The target was a DUF2019 domain-containing protein from Actinomycetes.

Target sequence: MAHWPKLPGPVPVRHGRSPPDRVRSAAVTPPTASNGPEVEVLLARYQRALEDWDESQDNPTEANARFDAAHGLAKQLRQTKEGRAGIQALMEHPRPGVQLIAASDTLAWAPDRAVPILESLESGSGLHAVSAKYTLRSYRAGKLNLDW

Starting minibinder sequence: MPVAINVKPVPEHGDKEAAKELLEAEKKLGSEEEKKYIDYILEKLDKAENDEEVKKILKEAKNN

A model of the two together, with the target as the first chain:
């Protein structure tokens, strides 16, 4: 059973030697390699924003704010392989609204994975089915803009 | 108090027919205030002559 990306668990196992950072924080230890803000943190925020967006459909001001936040995070996340993979995994999220937006974002780099998800949503009912229909239409016409 | 429109990803592309269909679907679920505001926006969309006017109408509705 797939589970959704969450914030990382406890920090990695401590190294056998850990010099104190207080001595010279800028120069004492080389930074542990990681890409900027943890992709896992950005992905958790993206998932939360989409869940909040999907739960606020009767509150347009809140829904718009949550959608804009998710959109901004998607632009950051898709810049790395890890971020793209995280968005793709959310196409299997149990909420159709999260599936919809994750699949729409995935069209930018993996349409073969995203299109079947959007077609499945389109065959359903309600606002998300209408959105999936027109997202696919815009994509197929070469008019989809994900850089707004 | 003004009522904002819930703007889905598709209207950001200026597709008038998509925007109208989404607003009609949203209207069925909305409060009476939202229904009236959506009707006002649908009327403005009917008069729009190009994609840029559609995007402008929806952006104003999103922020209002």
């Amino acid at each position: 059973m797939a589970h959704w990306p969450k914030l990382p668990g406890p920090v990695p196992v401590r190294h056998g030697r850990s010099p104190p950072d207080r001595v010279r924080s800028a120069a004492v230890t080389p930074p542990t390699a990681s890409n900027g803000p943890e992709v896992e943190v950005l992905l958790a925020r993206y998932q939360r924003a989409l869940e909040d967006w999907d739960e606020s459909q009767d509150n347009p001001t809140e829904a718009n704010a949550r959608f804009d936040a998710a959109h901004g995070l998607a632009k950051q996340l898709r810049q790395t392989k890890e971020g793209r993979a995280g968005i793709q995994a959310l196409m299997e999220h149990p909420r159709p609204g999260v599936q919809l937006i994750a699949a729409s974002d995935t069209l930018a780099w993996a349409p073969d994975r995203a299109v079947p998800i959007l077609e499945s949503l389109e065959s359903g009912s309600g606002l998300h089915a209408v959105s999936a229909k027109y997202t696919l239409r815009s994509y197929r016409a070469g008019k989809l803009n994900l850089d707004w | 108090m003004p009522v904002a429109i819930n703007v889905k990803p598709v209207p950001e592309h200026g597709d008038k027919e998509a925007a109208k269909e989404l607003l009609e679907a949203e209207k069925k679920l909305g409060s009476e205030e939202e229904k009236k505001y959506i009707d006002y926006i649908l009327e403005k969309l009917d008069k729009a002559e190009n994609d840029e006017e559609v995007k402008k109408i929806l952006k104003e509705a999103k922020n209002n």

All structures and effects on binding described here are computational predictions, untested by experiment.

## Mutant 1

Ala4Tyr, Ala18His and Ala25Met together lowered computed binding, and the starting design remained the current lead. The three alanines, one in the N-terminal loop and two in helix 2, had rested against target Pro60, Tyr134 and Leu127, respectively. The mutant could not be placed reliably on the target, so crowding by the larger side chains was only a possible explanation.

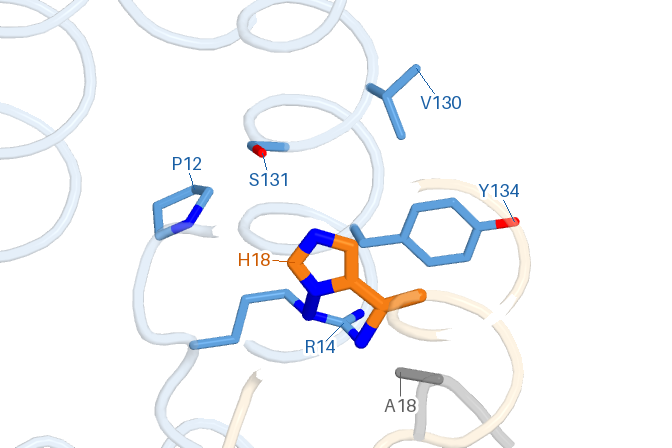
Ala18His near target Val130, Ser131 and Tyr134, with the old side chain gray, the new one orange and target residues blue. The close-ups each come from a single predicted structure, whose polar contacts are dashed; the discussion ignores those that don't recur across predictions.

## Mutant 2

With Val7Asn and Lys62Arg, computed binding went up sharply, and this mutant became the current lead. Loop residue 7 exchanged a backbone hydrogen bond to target Asn64 for a hydrogen bond to the backbone of target Ser131. In helix 4, arginine retained lysine's packing against target Asn64 and salt bridge to Asp68. The binder shifted, and its Lys8 left target Trp53, while its Pro2, Val3 and Asn6 gained contacts with target Thr61, Asn64 and Trp53, respectively. Better seating of the loop may have explained the gain.

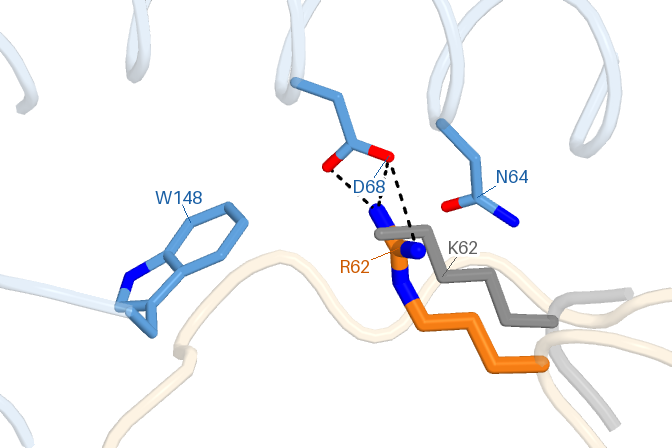
Lys62Arg with target Asn64, Asp68 and Trp148.

## Mutant 3

Combining Asn6Glu, Asn7His and Leu29Tyr sent computed binding far below the current lead. Loop residue 6 lost its hydrogen bond to target Trp53 and most of its contact with Phe67. In helix 2, residue 29 left target Gln57 and only grazed Leu127. His7 packed against target Ser131, Tyr134 and Thr135 and hydrogen-bonded to Thr135, but this apparently did not compensate.

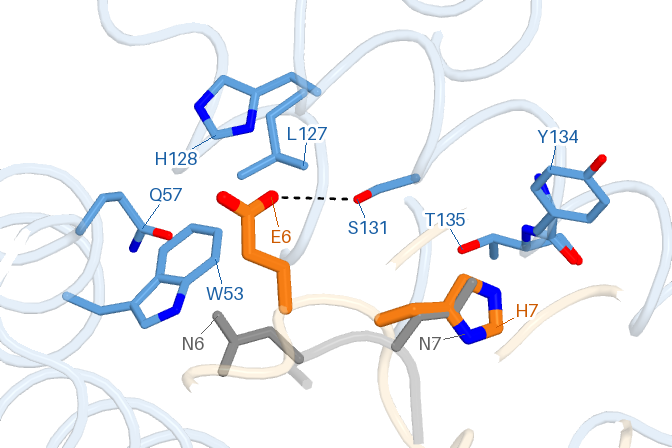
Asn6Glu and Asn7His near target Trp53, Ser131, Tyr134 and Thr135.

## Mutant 4

Computed binding went down steeply with Ala18Gln, Glu21Leu and Ala25Arg, all in helix 2. The original residues had covered target Leu127, Val130 and Tyr134, with Glu21 forming a salt bridge to Lys133 and a hydrogen bond to Tyr134. The binder adopted a different pose, with Gln18 and Leu21 at target Gln57 and Arg25 at Phe67, Leu100, Ile101 and Ser104. Added bulk and the missing carboxylate may have made the original site unsuitable.

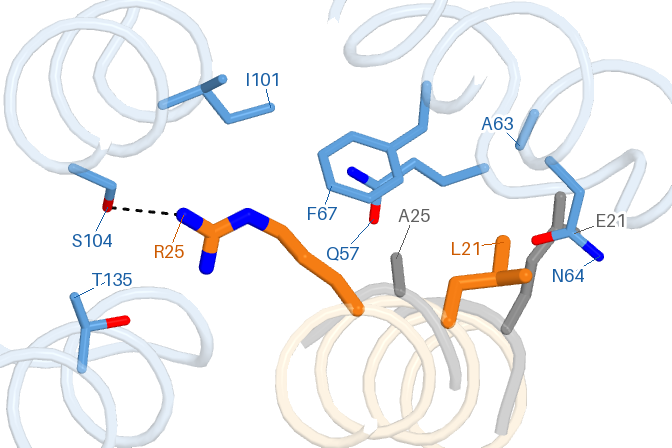
Glu21Leu and Ala25Arg near target Gln57, Phe67 and Ser104, with the old binder overlaid on the new pose.

## Mutant 5

The loop mutations Val3Asn and Ala4Met caused a large drop in computed binding. Residue 3 lost its backbone hydrogen bond to target Asn64, and methionine found no stable replacement for alanine's packing against target Pro60. As the pose shifted, binder Pro2, Asn6 and Asn7 also lost contacts, suggesting that the N-terminal residues helped position the whole loop.

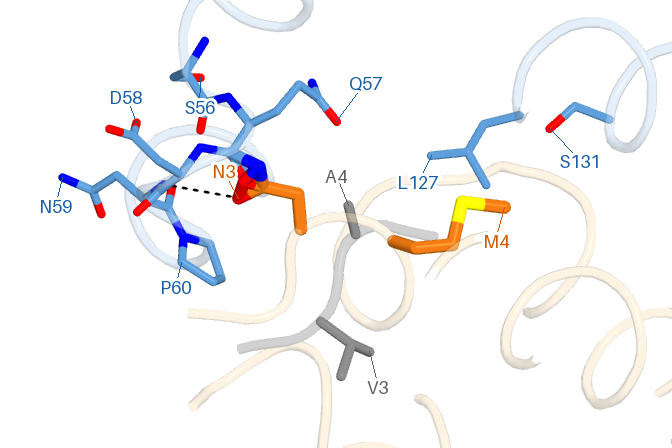
Val3Asn and Ala4Met near target Gln57 and Pro60, with the old binder overlaid on the new pose.

## Mutant 6

His13Leu in helix 1 and Leu22Gly in helix 2 brought computed binding down markedly. Leucine could not reproduce histidine's hydrogen bond to the backbone of target Lys143. Glycine gave up most of the packing against target Val130 and Ser131, and may also have loosened the helix. The salt bridge from binder Glu17 to target Arg137 disappeared as well.

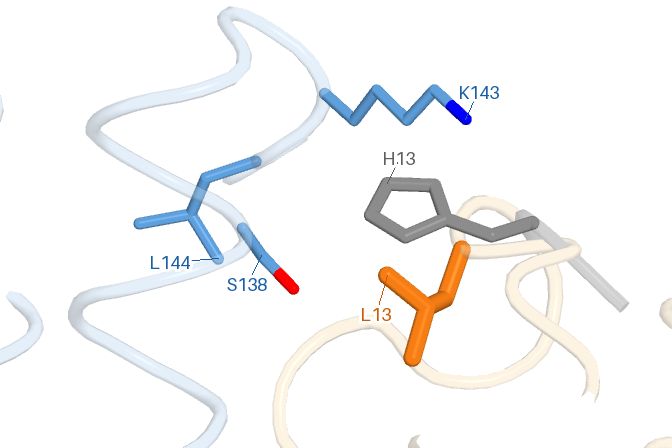
His13Leu with target Ser138, Lys143 and Leu144.

## Mutant 7

Under Glu17Asn and Glu34Asp, computed binding went down. Neutral asparagine in helix 2 lost the salt bridge to target Arg137 and only brushed Tyr134. In helix 3, aspartate kept the charge but no longer packed against target Pro60. Both replacements were shorter, so reach may have mattered alongside charge.

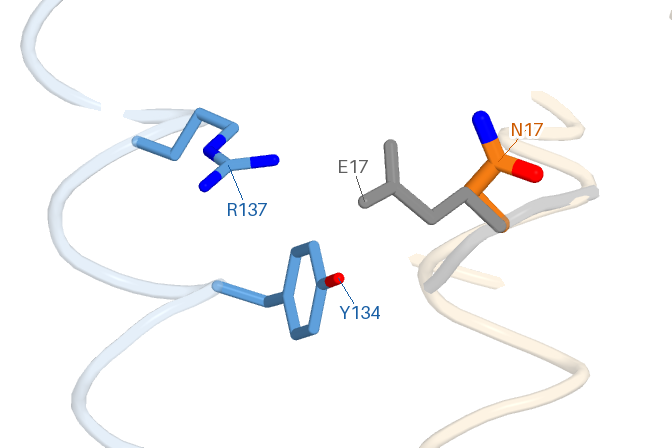
Glu17Asn with target Tyr134 and Arg137.

## Mutant 8

Val3Ile with Arg62Ala reduced computed binding. Loop residue 3 kept its backbone hydrogen bond to target Asn64, although binder Pro2 left target Thr61. Alanine in helix 4 lost the salt bridge to target Asp68 and nearly all contact with Asn64. That loss was the likelier cause, though it was not tested alone.

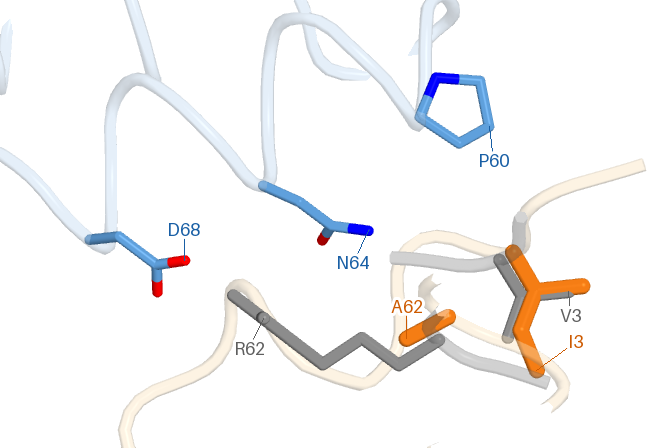
Val3Ile and Arg62Ala with target Pro60, Asn64 and Asp68.

## Mutant 9

For Ala4Ile, Glu17Arg and Leu29Phe, computed binding fell heavily. Loop residue Ala4 had contacted target Pro60, while Glu17 and Leu29 in helix 2 had engaged target Arg137 and Gln57. No dependable pose emerged, so repulsion between the new arginine and Arg137, or crowding at the other two sites, remained conjecture.

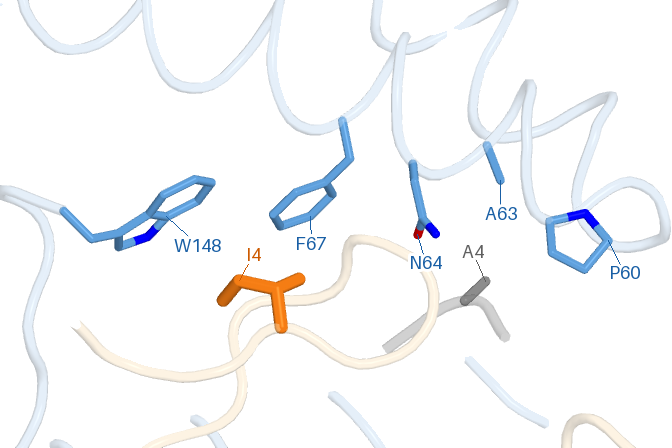
Ala4Ile near target Pro60, Ala63 and Asn64, with the mutant overlaid on the earlier pose.

## Mutant 10

Lys8Met and Leu29Arg drove computed binding far down. In the loop, methionine extended lysine's contact with target Phe67 to Leu146 and Trp148. In helix 2, arginine stayed against target Gln57 and added a hydrogen bond to its backbone. However, binder Pro2, Asn6 and Asn7 lost contacts with target Thr61, Trp53 and Ser131, so the local gains may have come at the loop's expense.

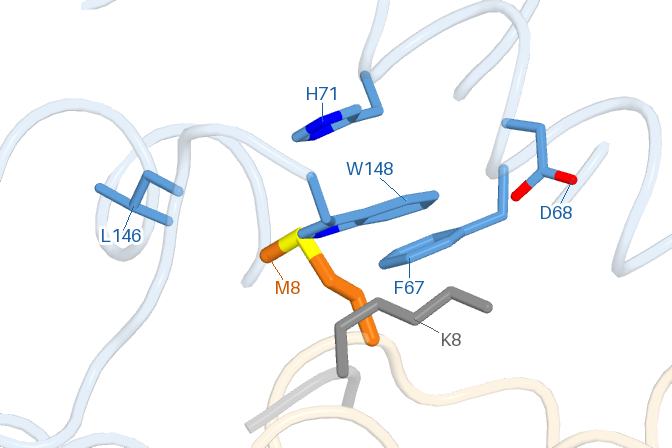
Lys8Met with target Phe67, Leu146 and Trp148.

## Mutant 11

A large decline in computed binding followed Ala18Ile and Glu34Met. In helix 2, isoleucine spread from target Tyr134 onto Lys133 and Arg137, while methionine in helix 3 still met target Pro60. Binder Glu17 lost its salt bridge to Arg137, and binder Val3 and Asn7 lost their hydrogen bonds. The branched side chain may have obstructed the close approach that alanine allowed.

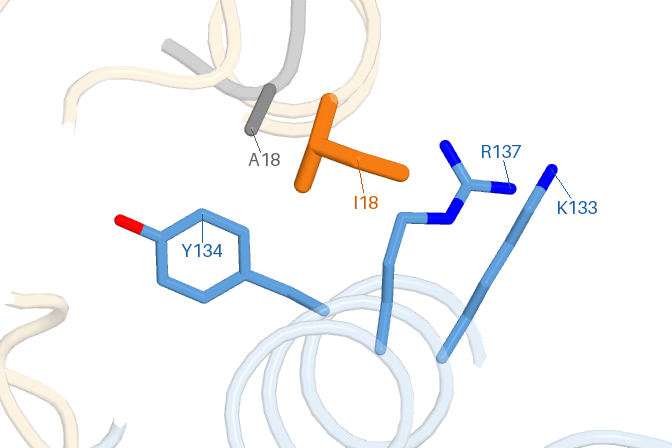
Ala18Ile with target Lys133, Tyr134 and Arg137.

## Mutant 12

Lys8Leu and Ala25Ile left computed binding essentially unchanged and were not carried forward. Loop residue 8 lost its contact with target Phe67, whereas isoleucine in helix 2 reached target Val130 as well as Leu127. Binder Asn7 and Leu22 both disengaged from target Ser131. The added hydrophobic packing may have offset these losses.

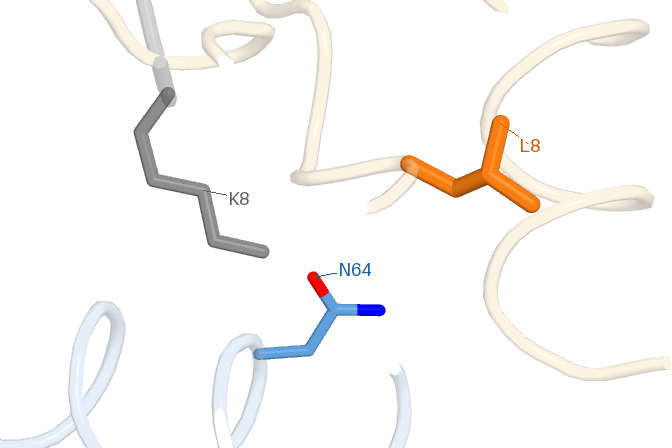
Lys8Leu near target Asn64, with the old binder overlaid on the new pose.

## Mutant 13

With Glu12Ile in helix 1 and Glu26Tyr in helix 2, computed binding went down substantially. Both glutamates had been peripheral. Isoleucine now packed against target Trp148, and tyrosine lay against target Leu127 and hydrogen-bonded to Gln57. The pose shifted, however, and binder residues 2 to 4 lost their hold on target Pro60, Thr61 and Asn64, which probably outweighed the new contacts.

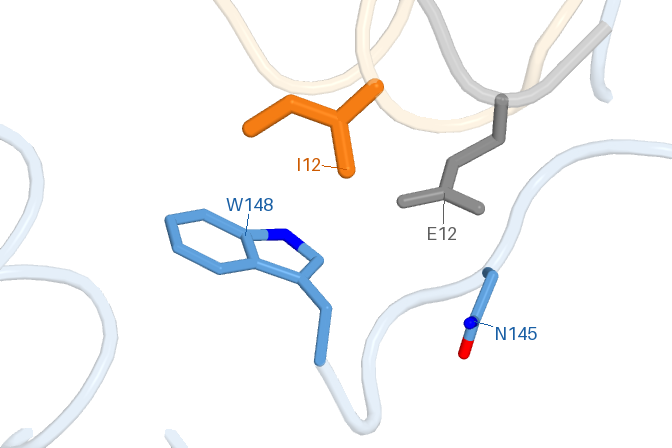
Glu12Ile with target Asn145 and Trp148.

## Mutant 14

Asn6Asp, Pro9Lys and Gly30Val raised computed binding, and all three passed into the current lead. Loop residue 6 left target Trp53 but stayed against Phe67. In helix 1, lysine made only glancing contacts where proline had packed against target Ser138 and Leu144, and binder Asn7 lost its hydrogen bond to target Ser131. Valine, in the loop after helix 2, packed against target Asp58 and Pro60, where glycine had made no stable contact. Binder Leu29 also gained target Leu127. This largely nonpolar packing was a plausible source of the rise, although no mutation was isolated.

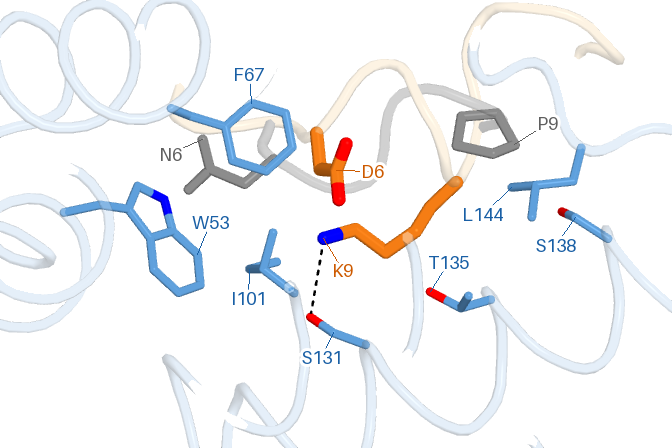
Asn6Asp and Pro9Lys near target Trp53, Phe67, Ser138 and Leu144.

## Mutant 15

Computed binding went up with Lys8Asn and Glu21Asp, making this mutant the current lead. Loop residue 8 gave up a salt bridge to target Asp105 and packing against Phe67 and Leu146, keeping only faint contacts. In helix 2, aspartate preserved the hydrogen bond and packing with target Tyr134 but lost Val130 and the salt bridge to Lys133. The contacts did not explain the improvement.

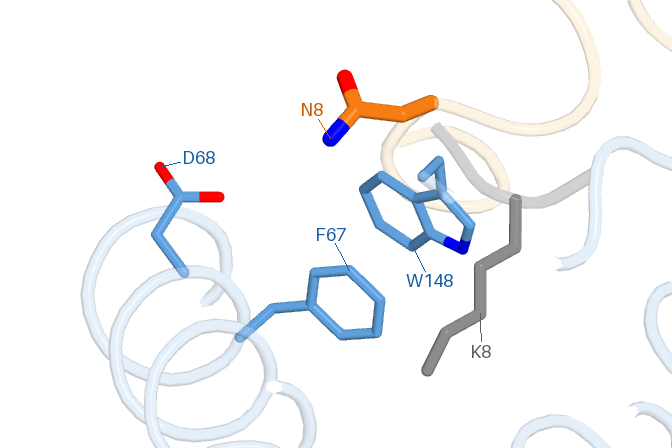
Lys8Asn near target Phe67, Asp68 and Trp148, with the old binder overlaid on the new pose.

## Mutant 16

Glu17Pro and Glu26Met, both in helix 2, sent computed binding steeply down. Glu17 had formed a hydrogen bond to target Tyr134 and a salt bridge to Arg137. Proline could supply neither and may have disturbed the helix. The binder took a different pose, in which residue 26, previously at the edge of the interface, lay against target Ser131.

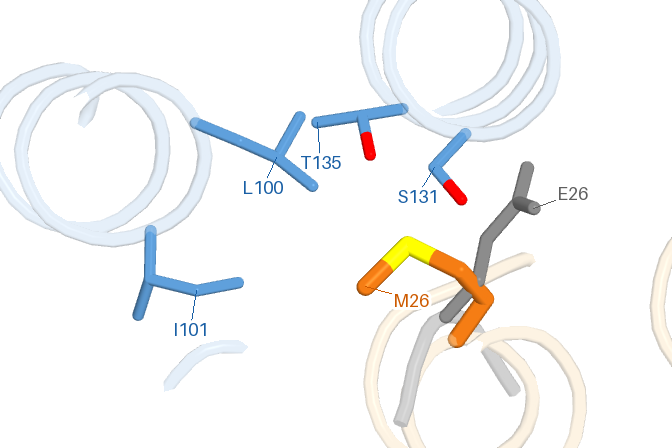
Glu26Met near target Ile101, Ser131 and Thr135, with the old binder overlaid on the new pose.

## Mutant 17

Introducing Glu17Trp and Ala18Trp into helix 2 lowered computed binding greatly. Trp18 covered target Tyr134, Thr135 and Leu144, more than alanine had, but Trp17 lost the polar bonds to target Tyr134 and Arg137. The pose shifted, and binder His13 moved its hydrogen bond from target Ser138 to the Lys143 backbone. Aromatic bulk appeared to be a poor substitute for charge pairing here.

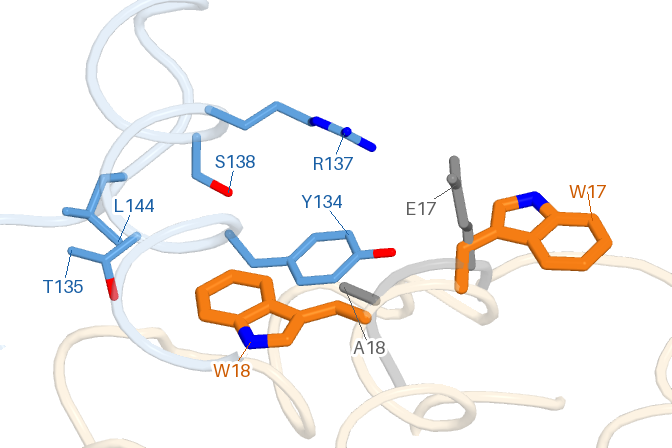
Glu17Trp and Ala18Trp with target Tyr134, Thr135, Arg137 and Leu144.

## Mutant 18

After Asp6Pro and His13Gln, computed binding went down. Loop residue 6 had no stable target contact in either form. In helix 1, glutamine kept the hydrogen bond to target Ser138 but lost histidine's packing against Ser138 and Lys143. Binder Lys9, Glu12 and Arg62 gained contacts, yet losing the ring or constraining the loop with proline may have cost more.

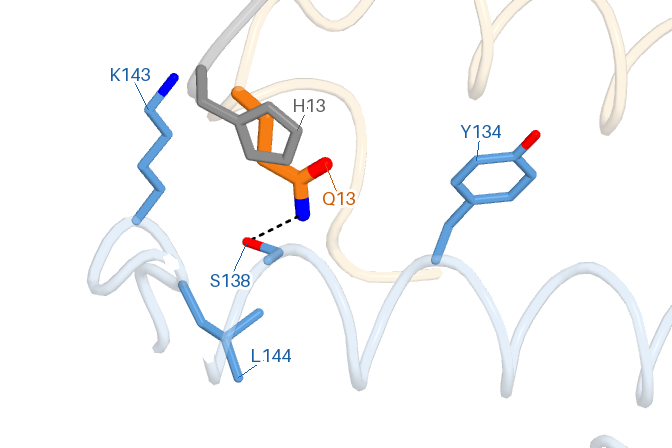
His13Gln with target Tyr134, Ser138, Lys143 and Leu144.

## Final design and target preferences

Mutant 15 was the best design overall, with a confidently modeled interface and computed binding far above the start. It carried Asn6Asp, Val7Asn, Lys8Asn, Pro9Lys, Glu21Asp, Gly30Val and Lys62Arg.

Final sequence: MPVAIDNNKVPEHGDKEAAKDLLEAEKKLVSEEEKKYIDYILEKLDKAENDEEVKKILKEARNN

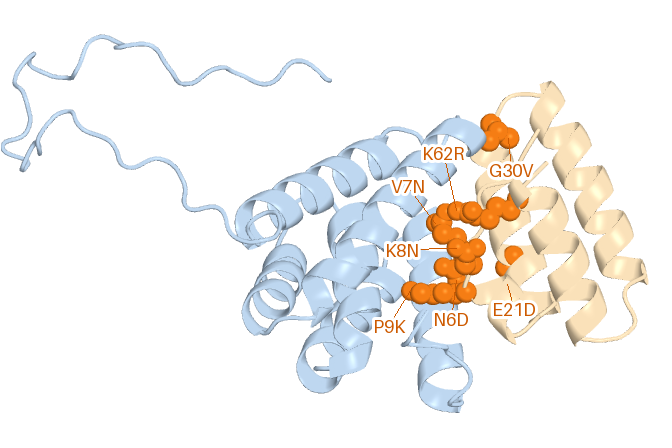
The final complex, with the target pale blue, the binder pale orange and side chains that differ from the start shown as orange spheres.

Because every mutant combined mutations, preferences at single positions remained inferences. In helix 2, the predictions favored acidic binder residues at 17 and 21, both hydrogen-bonding to target Tyr134, with Glu17 also pairing with Arg137. They favored a small alanine at 18 and aliphatic residues at 22, 25 and 29, against target Val130, Ser131, Leu127 and Gln57. Position 25 tolerated isoleucine.

Around target Pro60, Thr61 and Asn64, the predictions favored compact, nonpolar Pro2, Val3 and Ala4 on the binder, supported by Val30 and the long side chain of Glu34. The binder's other favored contacts were Asn7 against target Phe67, the polar ring of His13 against Ser138 and Lys143, and a long, basic residue at 62 facing Asp68.

The predictions disfavored larger residues at binder positions 4 and 18, loss of the acid at 17, aromatic or basic residues at 29, and stripping the side chain at 22 or 62. Extra contacts generally accompanied lower computed binding when the N-terminal loop or the Arg137 salt bridge was displaced.